# Substitutions in a minibinder against a TerB family protein

The binder covers a mostly helical surface of a TerB family tellurite resistance protein from Bacilli, where an acidic stretch lies beside nonpolar patches and the N-terminal tail. The binder itself has 63 residues in three helices. All structures and binding outcomes here come from computation, not measurement.

Target sequence: MKKLTTEQSFEYYLSSLCMLGMHTINLSDEEIEYEIFEELAIDYPAALSPYTRELLVDNDIIDRELSLLSKQLQTKLFELDGGILWKVKALRTTPEWKEVLRLSDEIKGLIHQQWTDEELDYLLGK

Starting binder: MFEEDTKFYNSAFDKFVEIVERRVEKGILDKEKSLLSLSLSKQVFSQYIPPERFLELRKIILQ

Predicted structure:
């Protein structure tokens, strides 16, 4: 198996954040099952890991504030994962999920304050 | 910390296997995307997962 490039690691990190936001509440049940409880579930343990966070900090893609917030996001996802709130209805209605979605939006907001869309395309190798 | 917890990473990998197997049975697996997700997982938490599990999932993806 090949190692991922820094660009590919950033793509998975950013994609995991983009799956989560206040917009997620408005997706269909089928979309939430696929995007959150399958795709995100597969990817977030690695995409938000200390390994990935340190890689992105070392390459000046995110700063220490963003790394800390991303750690908090992973911790909150870990606390929900496999528990009684790991389901579509809970995602739409619980304060625990609302905080996860808000935190992801906060992190994305900070990324877009640091980088223009053109700069993000470059960092993603596009 | 859970981020260094073997139980966390094994549980995450069990879910990955389950989803891949279901998608293979339904004929909807995206092989290229699944191989990249597998490579990400191996890069990050290979020390917590028996190495044969990565090889076995790769075989399932490529079948």
């Amino acid at each position: 198996m090949k190692k991922l490039t820094t660009e590919q690691s950033f793509e998975y990190y950013l994609s995991s954040l983009c799956m989560l936001g206040m917009h997620t509440i408005n997706l269909s049940d089928e979309e939430i099952e696929y995007e959150i409880f399958e795709e995100l579930a597969i990817d977030y343990p690695a995409a938000l890991s200390p390994y990935t966070r340190e890689l992105l900090v070392d390459n000046d893609i995110i700063d220490r504030e963003l790394s800390l917030l991303s750690k908090q996001l992973q911790t909150k996802l870990f606390e929900l994962d496999g528990g009684i709130l790991w389901k579509v209805k809970a995602l739409r209605t619980t304060p625990e999920w609302k905080e996860v979605l808000r935190l992801s939006d906060e992190i994305k907001g900070l990324i877009h304050q640091q980088w223009t869309d053109e700069e993000l395309d470059y960092l993603l190798g596009k | 910390m859970f981020e260094e917890d073997t139980k966390f990473y094994n549980s995450a990998f069990d879910k990955f296997v389950e989803i891949v197997e279901r998608r293979v049975e339904k004929g909807i697996l995206d092989k290229e995307k699944s191989l990249l997700s597998l490579s990400l997982s191996k890069q990050v938490f290979s020390q917590y997962i028996p190495p044969e599990r990565f090889l076995e999932l790769r075989k399932i993806i490529l079948q």

Each candidate is compared with the parent sequence, the best design up to that point. Substitutions always refer to the binder.

## F2S and K33I

Q: Binder F2 rests against target Q74, T75 and F78, and binder K33 forms a salt bridge with target E39. What do serine and isoleucine do here?

A: Predicted binding is greatly reduced. S2 has no lasting contact, and I33 only grazes target Y12. Losing aromatic packing, a charge pair or both probably explains it.

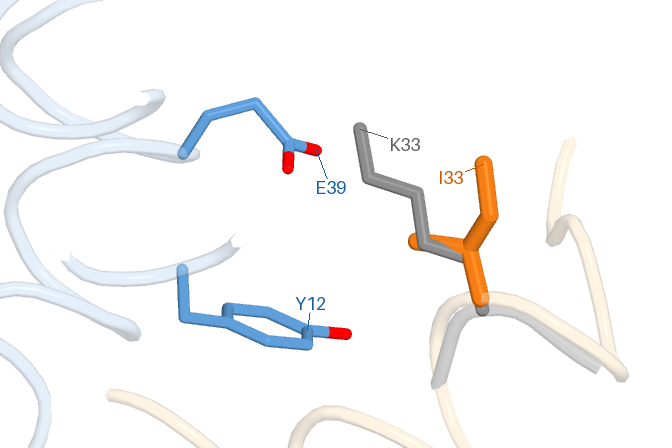
K33I near target Y12 and E39, with the old side chain gray, the new one orange and target residues blue. Only one of the repeated predictions is pictured each time, with dashes for its possible hydrogen bonds; only those that persist from model to model count as bonds in the text.

## K33H, S37H and V44N

Q: Binder K33 pairs with target E39, S37 hydrogen-bonds to target Y12 and D43, and V44 lies against target A46 and Y51. How does this candidate fare?

A: It is expected to be a weaker binder. H33 and H37 hydrogen-bond to target E39 and D43 respectively, and N44 to target S49 and T52. These bonds may not repay the lost salt bridge and the burial of polar groups.

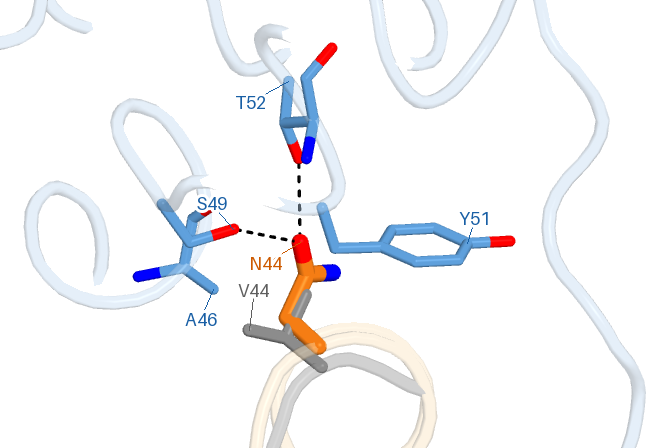
V44N with target A46, S49, Y51 and T52.

## E3I, K33G and L36F

Q: Binder E3 touches target P50 and pairs with target R53, K33 pairs with target E39, and L36 leans on target Y12. What follows from replacing them?

A: The combination is predicted to be harmful. F36 reaches target L4, Q8 and Y12, but I3 and G33 hold no stable contact. The missing salt bridges likely outweigh the added packing.

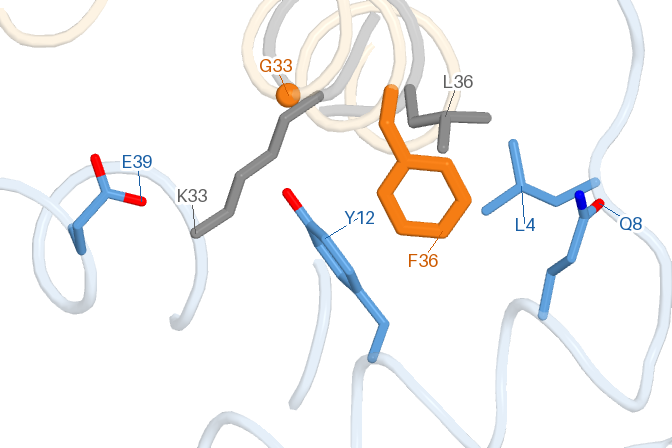
L36F and K33G with target L4, Q8, Y12 and E39.

## F16I and S41R

Q: Binder F16 covers target I42, while S41 just brushes target A46. What happens with isoleucine and arginine?

A: Predicted binding is sharply reduced. The binder cannot be placed reliably, so contacts offer no explanation. Arginine may crowd the interface, or isoleucine may cover target I42 poorly.

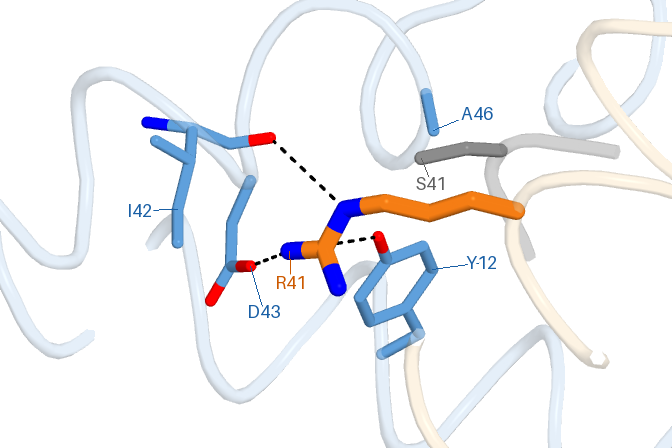
S41R with target Y12, I42, D43 and A46.

## F45L and R58E

Q: Binder F45 sits against target A46, and R58, in helix 3, skims target M1. How do leucine and glutamate compare?

A: Predicted binding is improved, and this becomes the parent sequence. Both positions keep their contacts. Binder Y9 gains packing against target P45, and Q43 against target K3 and L4, though its bond to target S9 goes. The smaller leucine may let the helices settle, but neither substitution is tested alone.

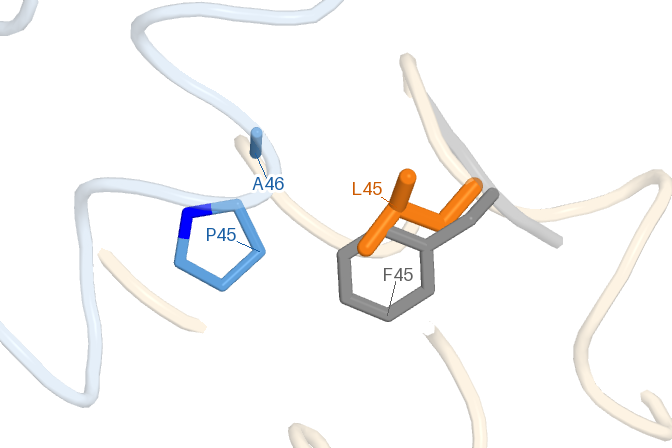
F45L with target P45 and A46.

## L36A and L38R

Q: In helix 2, binder L36 meets target Y12 and L38 meets target M1. What is the effect of exchanging both leucines?

A: A weaker binder is expected. A36 hardly reaches target Y12, and R38 leaves target M1, suggesting a cost from lost nonpolar contact.

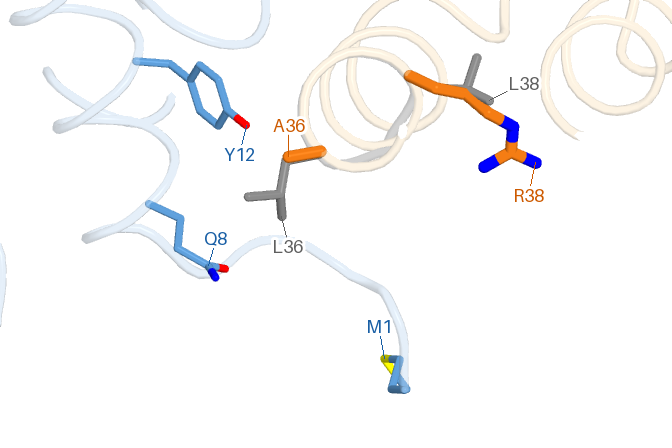
L36A and L38R with target M1, Q8 and Y12.

## Y9L, R23F and L40F

Q: Binder Y9 touches target P45 and hydrogen-bonds to target Q74. R23 contacts target Y34 and pairs with target E38 and E39, while L40 nestles among target L4, Y12, A46 and A47. Where does this candidate land?

A: It is expected to be a much weaker binder. F40 keeps the same partners, but L9 loses the hydrogen bond and F23 the salt bridges, making those polar losses the likelier cause.

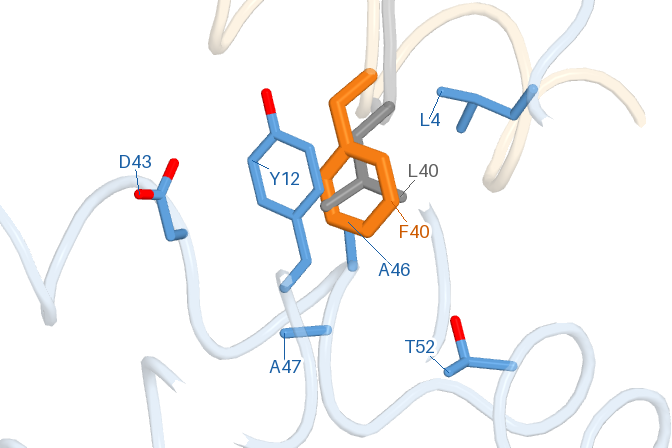
L40F with target L4, Y12, D43, A46, A47 and T52.

## L38F and F54G

Q: Binder L38 lies against target M1, which binder F54 touches only lightly. What do phenylalanine and glycine bring?

A: The pair is predicted to be very harmful. Neither new residue holds a target contact. Glycine may also destabilize helix 3 and leave a hole within the binder.

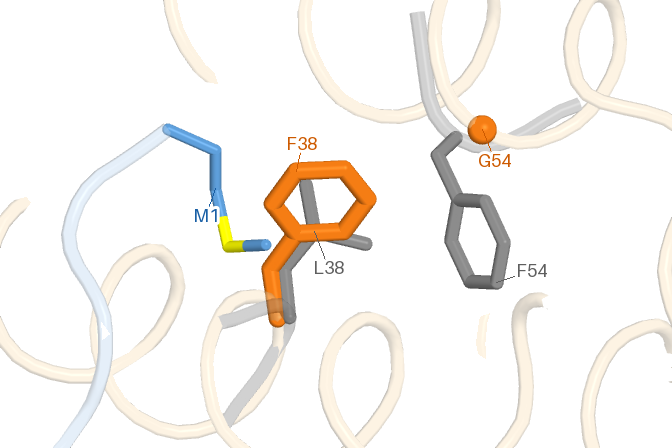
L38F and F54G with target M1.

## Y9N and S39E

Q: Binder Y9 engages target P45 and Q74, and S39 touches target M1. How does the prediction respond?

A: Predicted binding is greatly reduced. N9 scarcely meets target P45, and binder E39 shifts to target K2 and L4. Binder A12 loses target P45, and binder L38 and K42 lose target M1, so both helices seem less well seated.

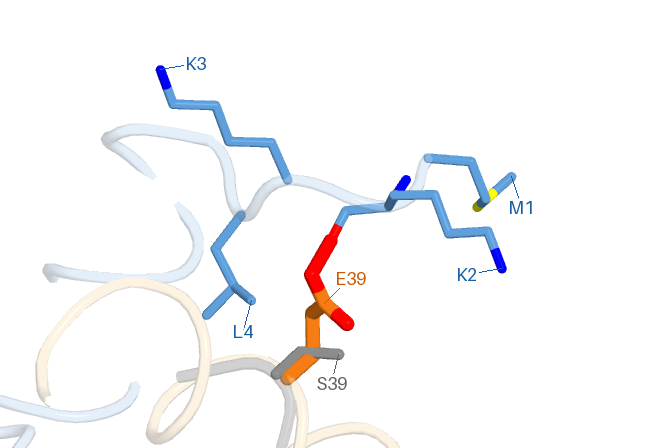
S39E with target M1, K2, K3 and L4.

## V44R, L45V and E58Q

Q: Binder V44 contacts target A46 and Y51, L45 contacts target A46, and E58 grazes target M1. What comes of changing all three?

A: Predicted binding is reduced. V45 and Q58 keep similar contacts, and R44 adds hydrogen bonds to target S9 and the L4 backbone. Accommodating a long, charged side chain may cost more than those bonds return.

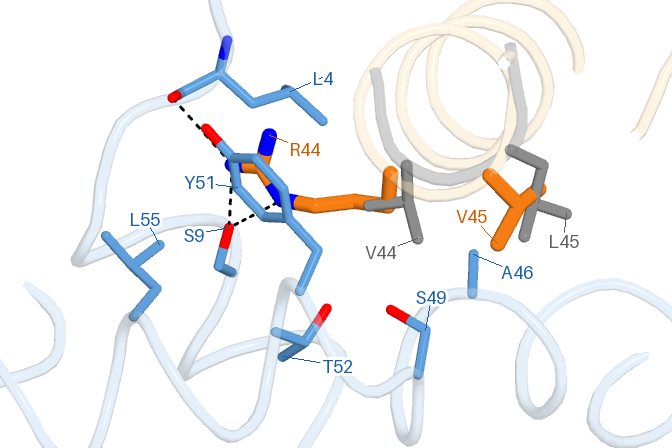
V44R and L45V with target L4, S9, A46, S49, Y51, T52 and L55.

## A12I and V44E

Q: Binder A12 faces target P45, and V44 faces target A46 and Y51. How do isoleucine and glutamate fare?

A: A far weaker binder is expected, although I12 also reaches target D81 and E44 hydrogen-bonds to target T52. Crowding at position 12 or a partly buried charge at 44 could be responsible.

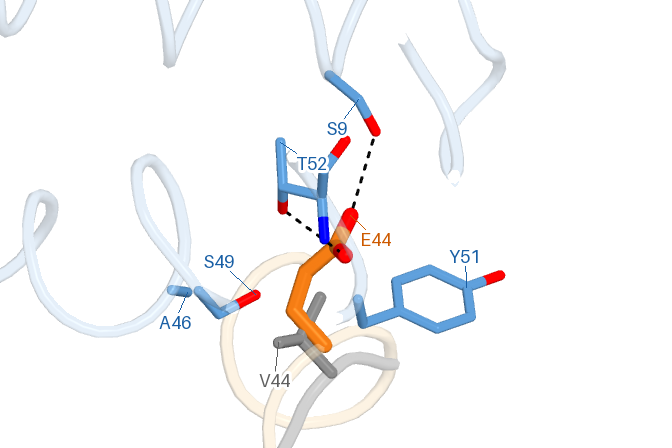
V44E with target S9, A46, S49, Y51 and T52.

## R23K, S39L and Q43S

Q: Binder R23 engages target Y34, E38 and E39, and S39 touches target M1. Q43 lies along target K3, L4 and Y51, bonding to the L4 backbone. What do these substitutions do?

A: They are predicted to be harmful. K23 keeps the salt bridges but loses target Y34, L39 moves to target K2 and L4, and S43 retains only packing against target L4. Serine is probably too short to stand in for glutamine.

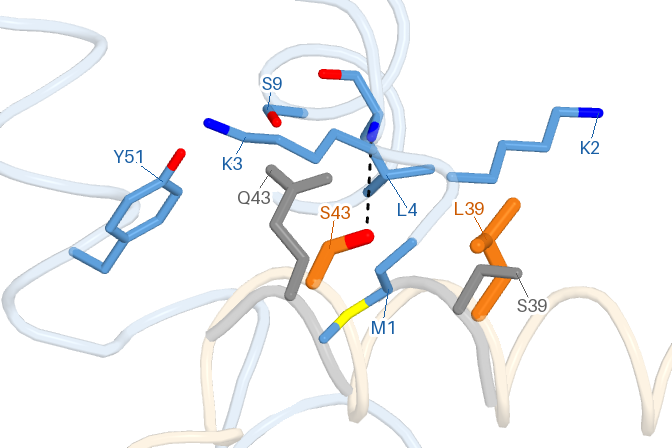
Q43S and S39L with target M1, K2, K3, L4, S9 and Y51.

## F8W and Q43I

Q: Binder F8 contacts target Y44, P45 and F78, while Q43 holds the target's tail and Y51. What about tryptophan and isoleucine?

A: Predicted binding is essentially unchanged, and the parent sequence stays. W8 meets target T75 and F78. I43 spreads over target K2, K3, L4 and Y51, which may offset its missing hydrogen bond.

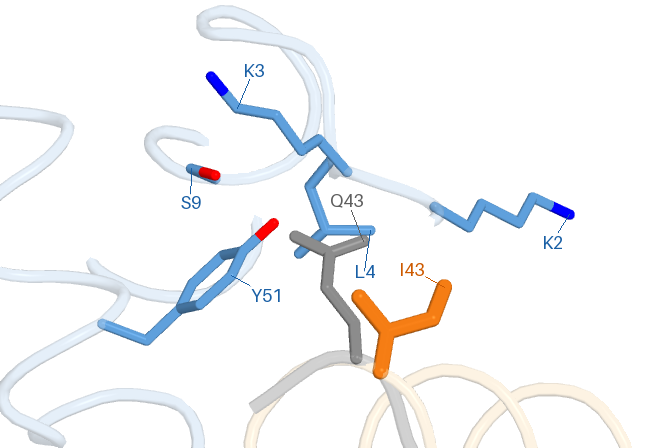
Q43I with target K2, K3, L4, S9 and Y51.

## A12G and Q43L

Q: Binder A12 rests on target P45, and Q43 engages target K3, L4 and Y51. How do glycine and leucine compare?

A: This candidate is expected to be a much weaker binder. G12 loses its contact, and L43 touches target L4 and Y51 without the backbone bond. Glycine may also loosen helix 1.

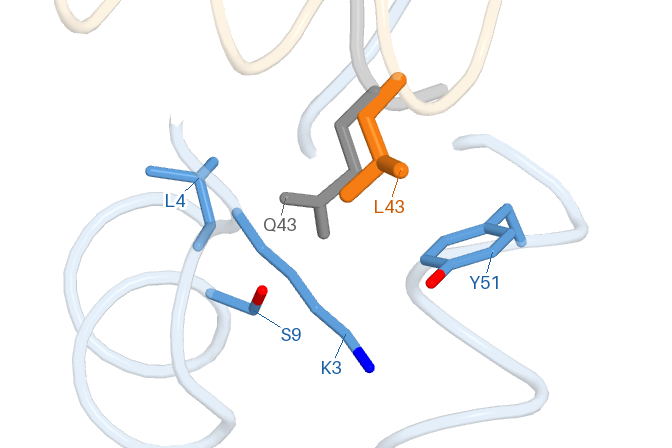
Q43L with target K3, L4, S9 and Y51.

## L40F and V44A

Q: Binder L40 sits among target L4, Y12, A46 and A47, with V44 one turn away against target A46 and Y51. What happens when one grows and the other shrinks?

A: Together they are predicted to be helpful, and both enter the parent sequence. F40 now meets target L4, Q8, S9 and Y12, while A44 keeps valine's partners. Alanine may allow a closer fit.

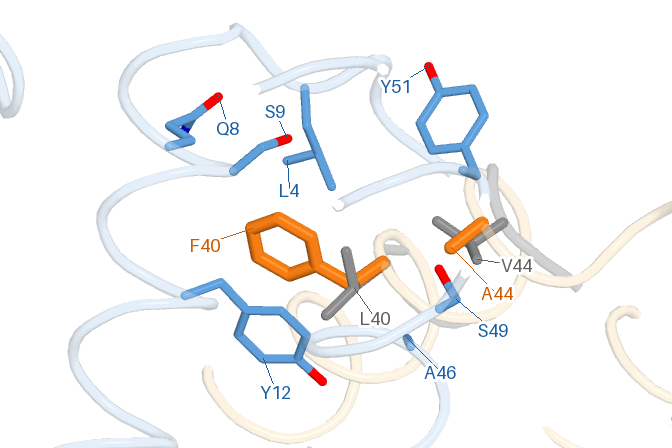
L40F and V44A with target L4, Q8, S9, Y12, A46, S49 and Y51.

## M1S, F8I and F40L

Q: Binder M1 has no lasting target contact, F8 now touches target F78, and F40 meets target L4, Q8, S9 and Y12. What is the result?

A: A stronger binder is expected, and it becomes the parent sequence. S1 stays free, I8 keeps target F78, and L40 trades target Q8 and S9 for A46 and A47. Leucine may suit this nonpolar site better, though its share of the gain is unknown.

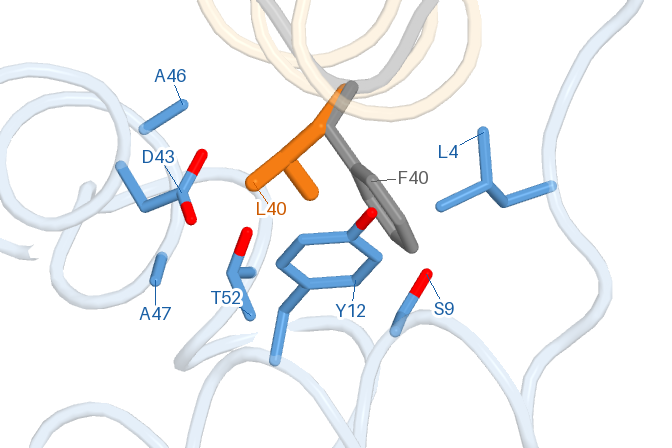
F40L with target L4, S9, Y12, D43, A46, A47 and T52.

## L36K and A44T

Q: Binder L36 now only brushes target L4, Q8 and Y12, and A44 contacts target A46 and Y51. What do lysine and threonine do?

A: They are predicted to be harmless but bring no clear gain, so the parent sequence stays. K36 remains peripheral, and T44 is apparently compact enough to fit against the same partners.

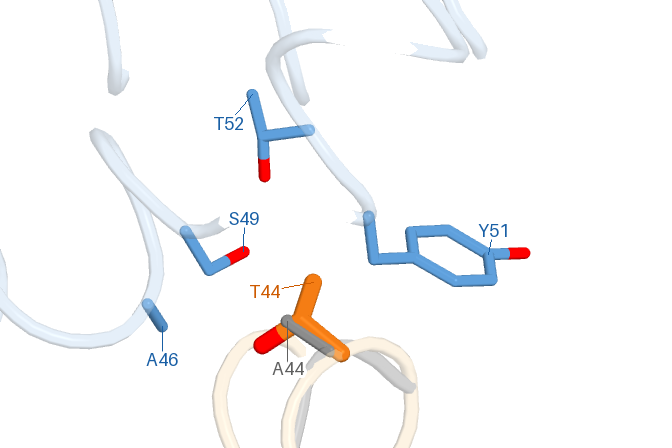
A44T with target A46, S49, Y51 and T52.

## The resulting design: M1S, F8I, V44A, F45L and R58E

The best design overall is expected to be a much stronger binder than the starting one.

Final binder: SFEEDTKIYNSAFDKFVEIVERRVEKGILDKEKSLLSLSLSKQALSQYIPPERFLELEKIILQ

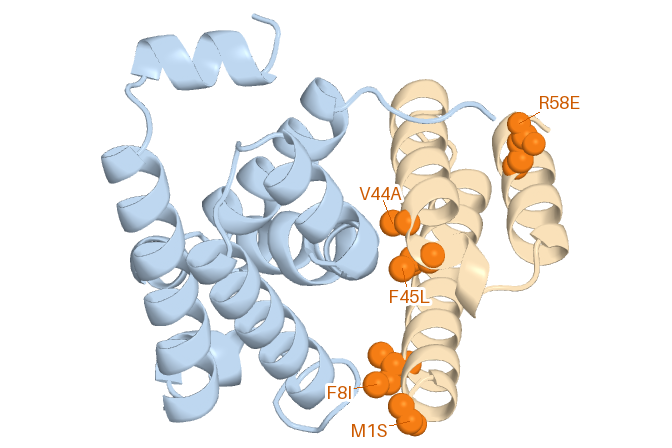
The final complex, with the target pale blue, the binder pale orange and side chains that differ from the start as orange spheres.

## What this target wants

The predictions favor positive side chains facing the target's acids: binder R22, R23 and K33 at target E38 and E39, and binder K15 at target D81. Helix 1 supplies nonpolar cover, with I8 against target F78, Y9 and A12 against target P45, and F16 and I19 against target I42. Binder Y9 also hydrogen-bonds to target Q74.

On helix 2, they favor leucines at 38, 40 and 45 and a small, uncharged residue at 44, covering the target's tail and the patch around its A46. Binder S37 bonds to target D43, and Q43 to target L4 and S9, although isoleucine at 43 is tolerated alongside F8W.

The predictions disfavor removing the salt bridges to target E38 and E39, long or charged side chains at 41 and 44, and glycine within helices. Extra hydrogen bonds alone do not ensure better predicted binding. Because the substitutions come in groups, each single-position preference remains an inference.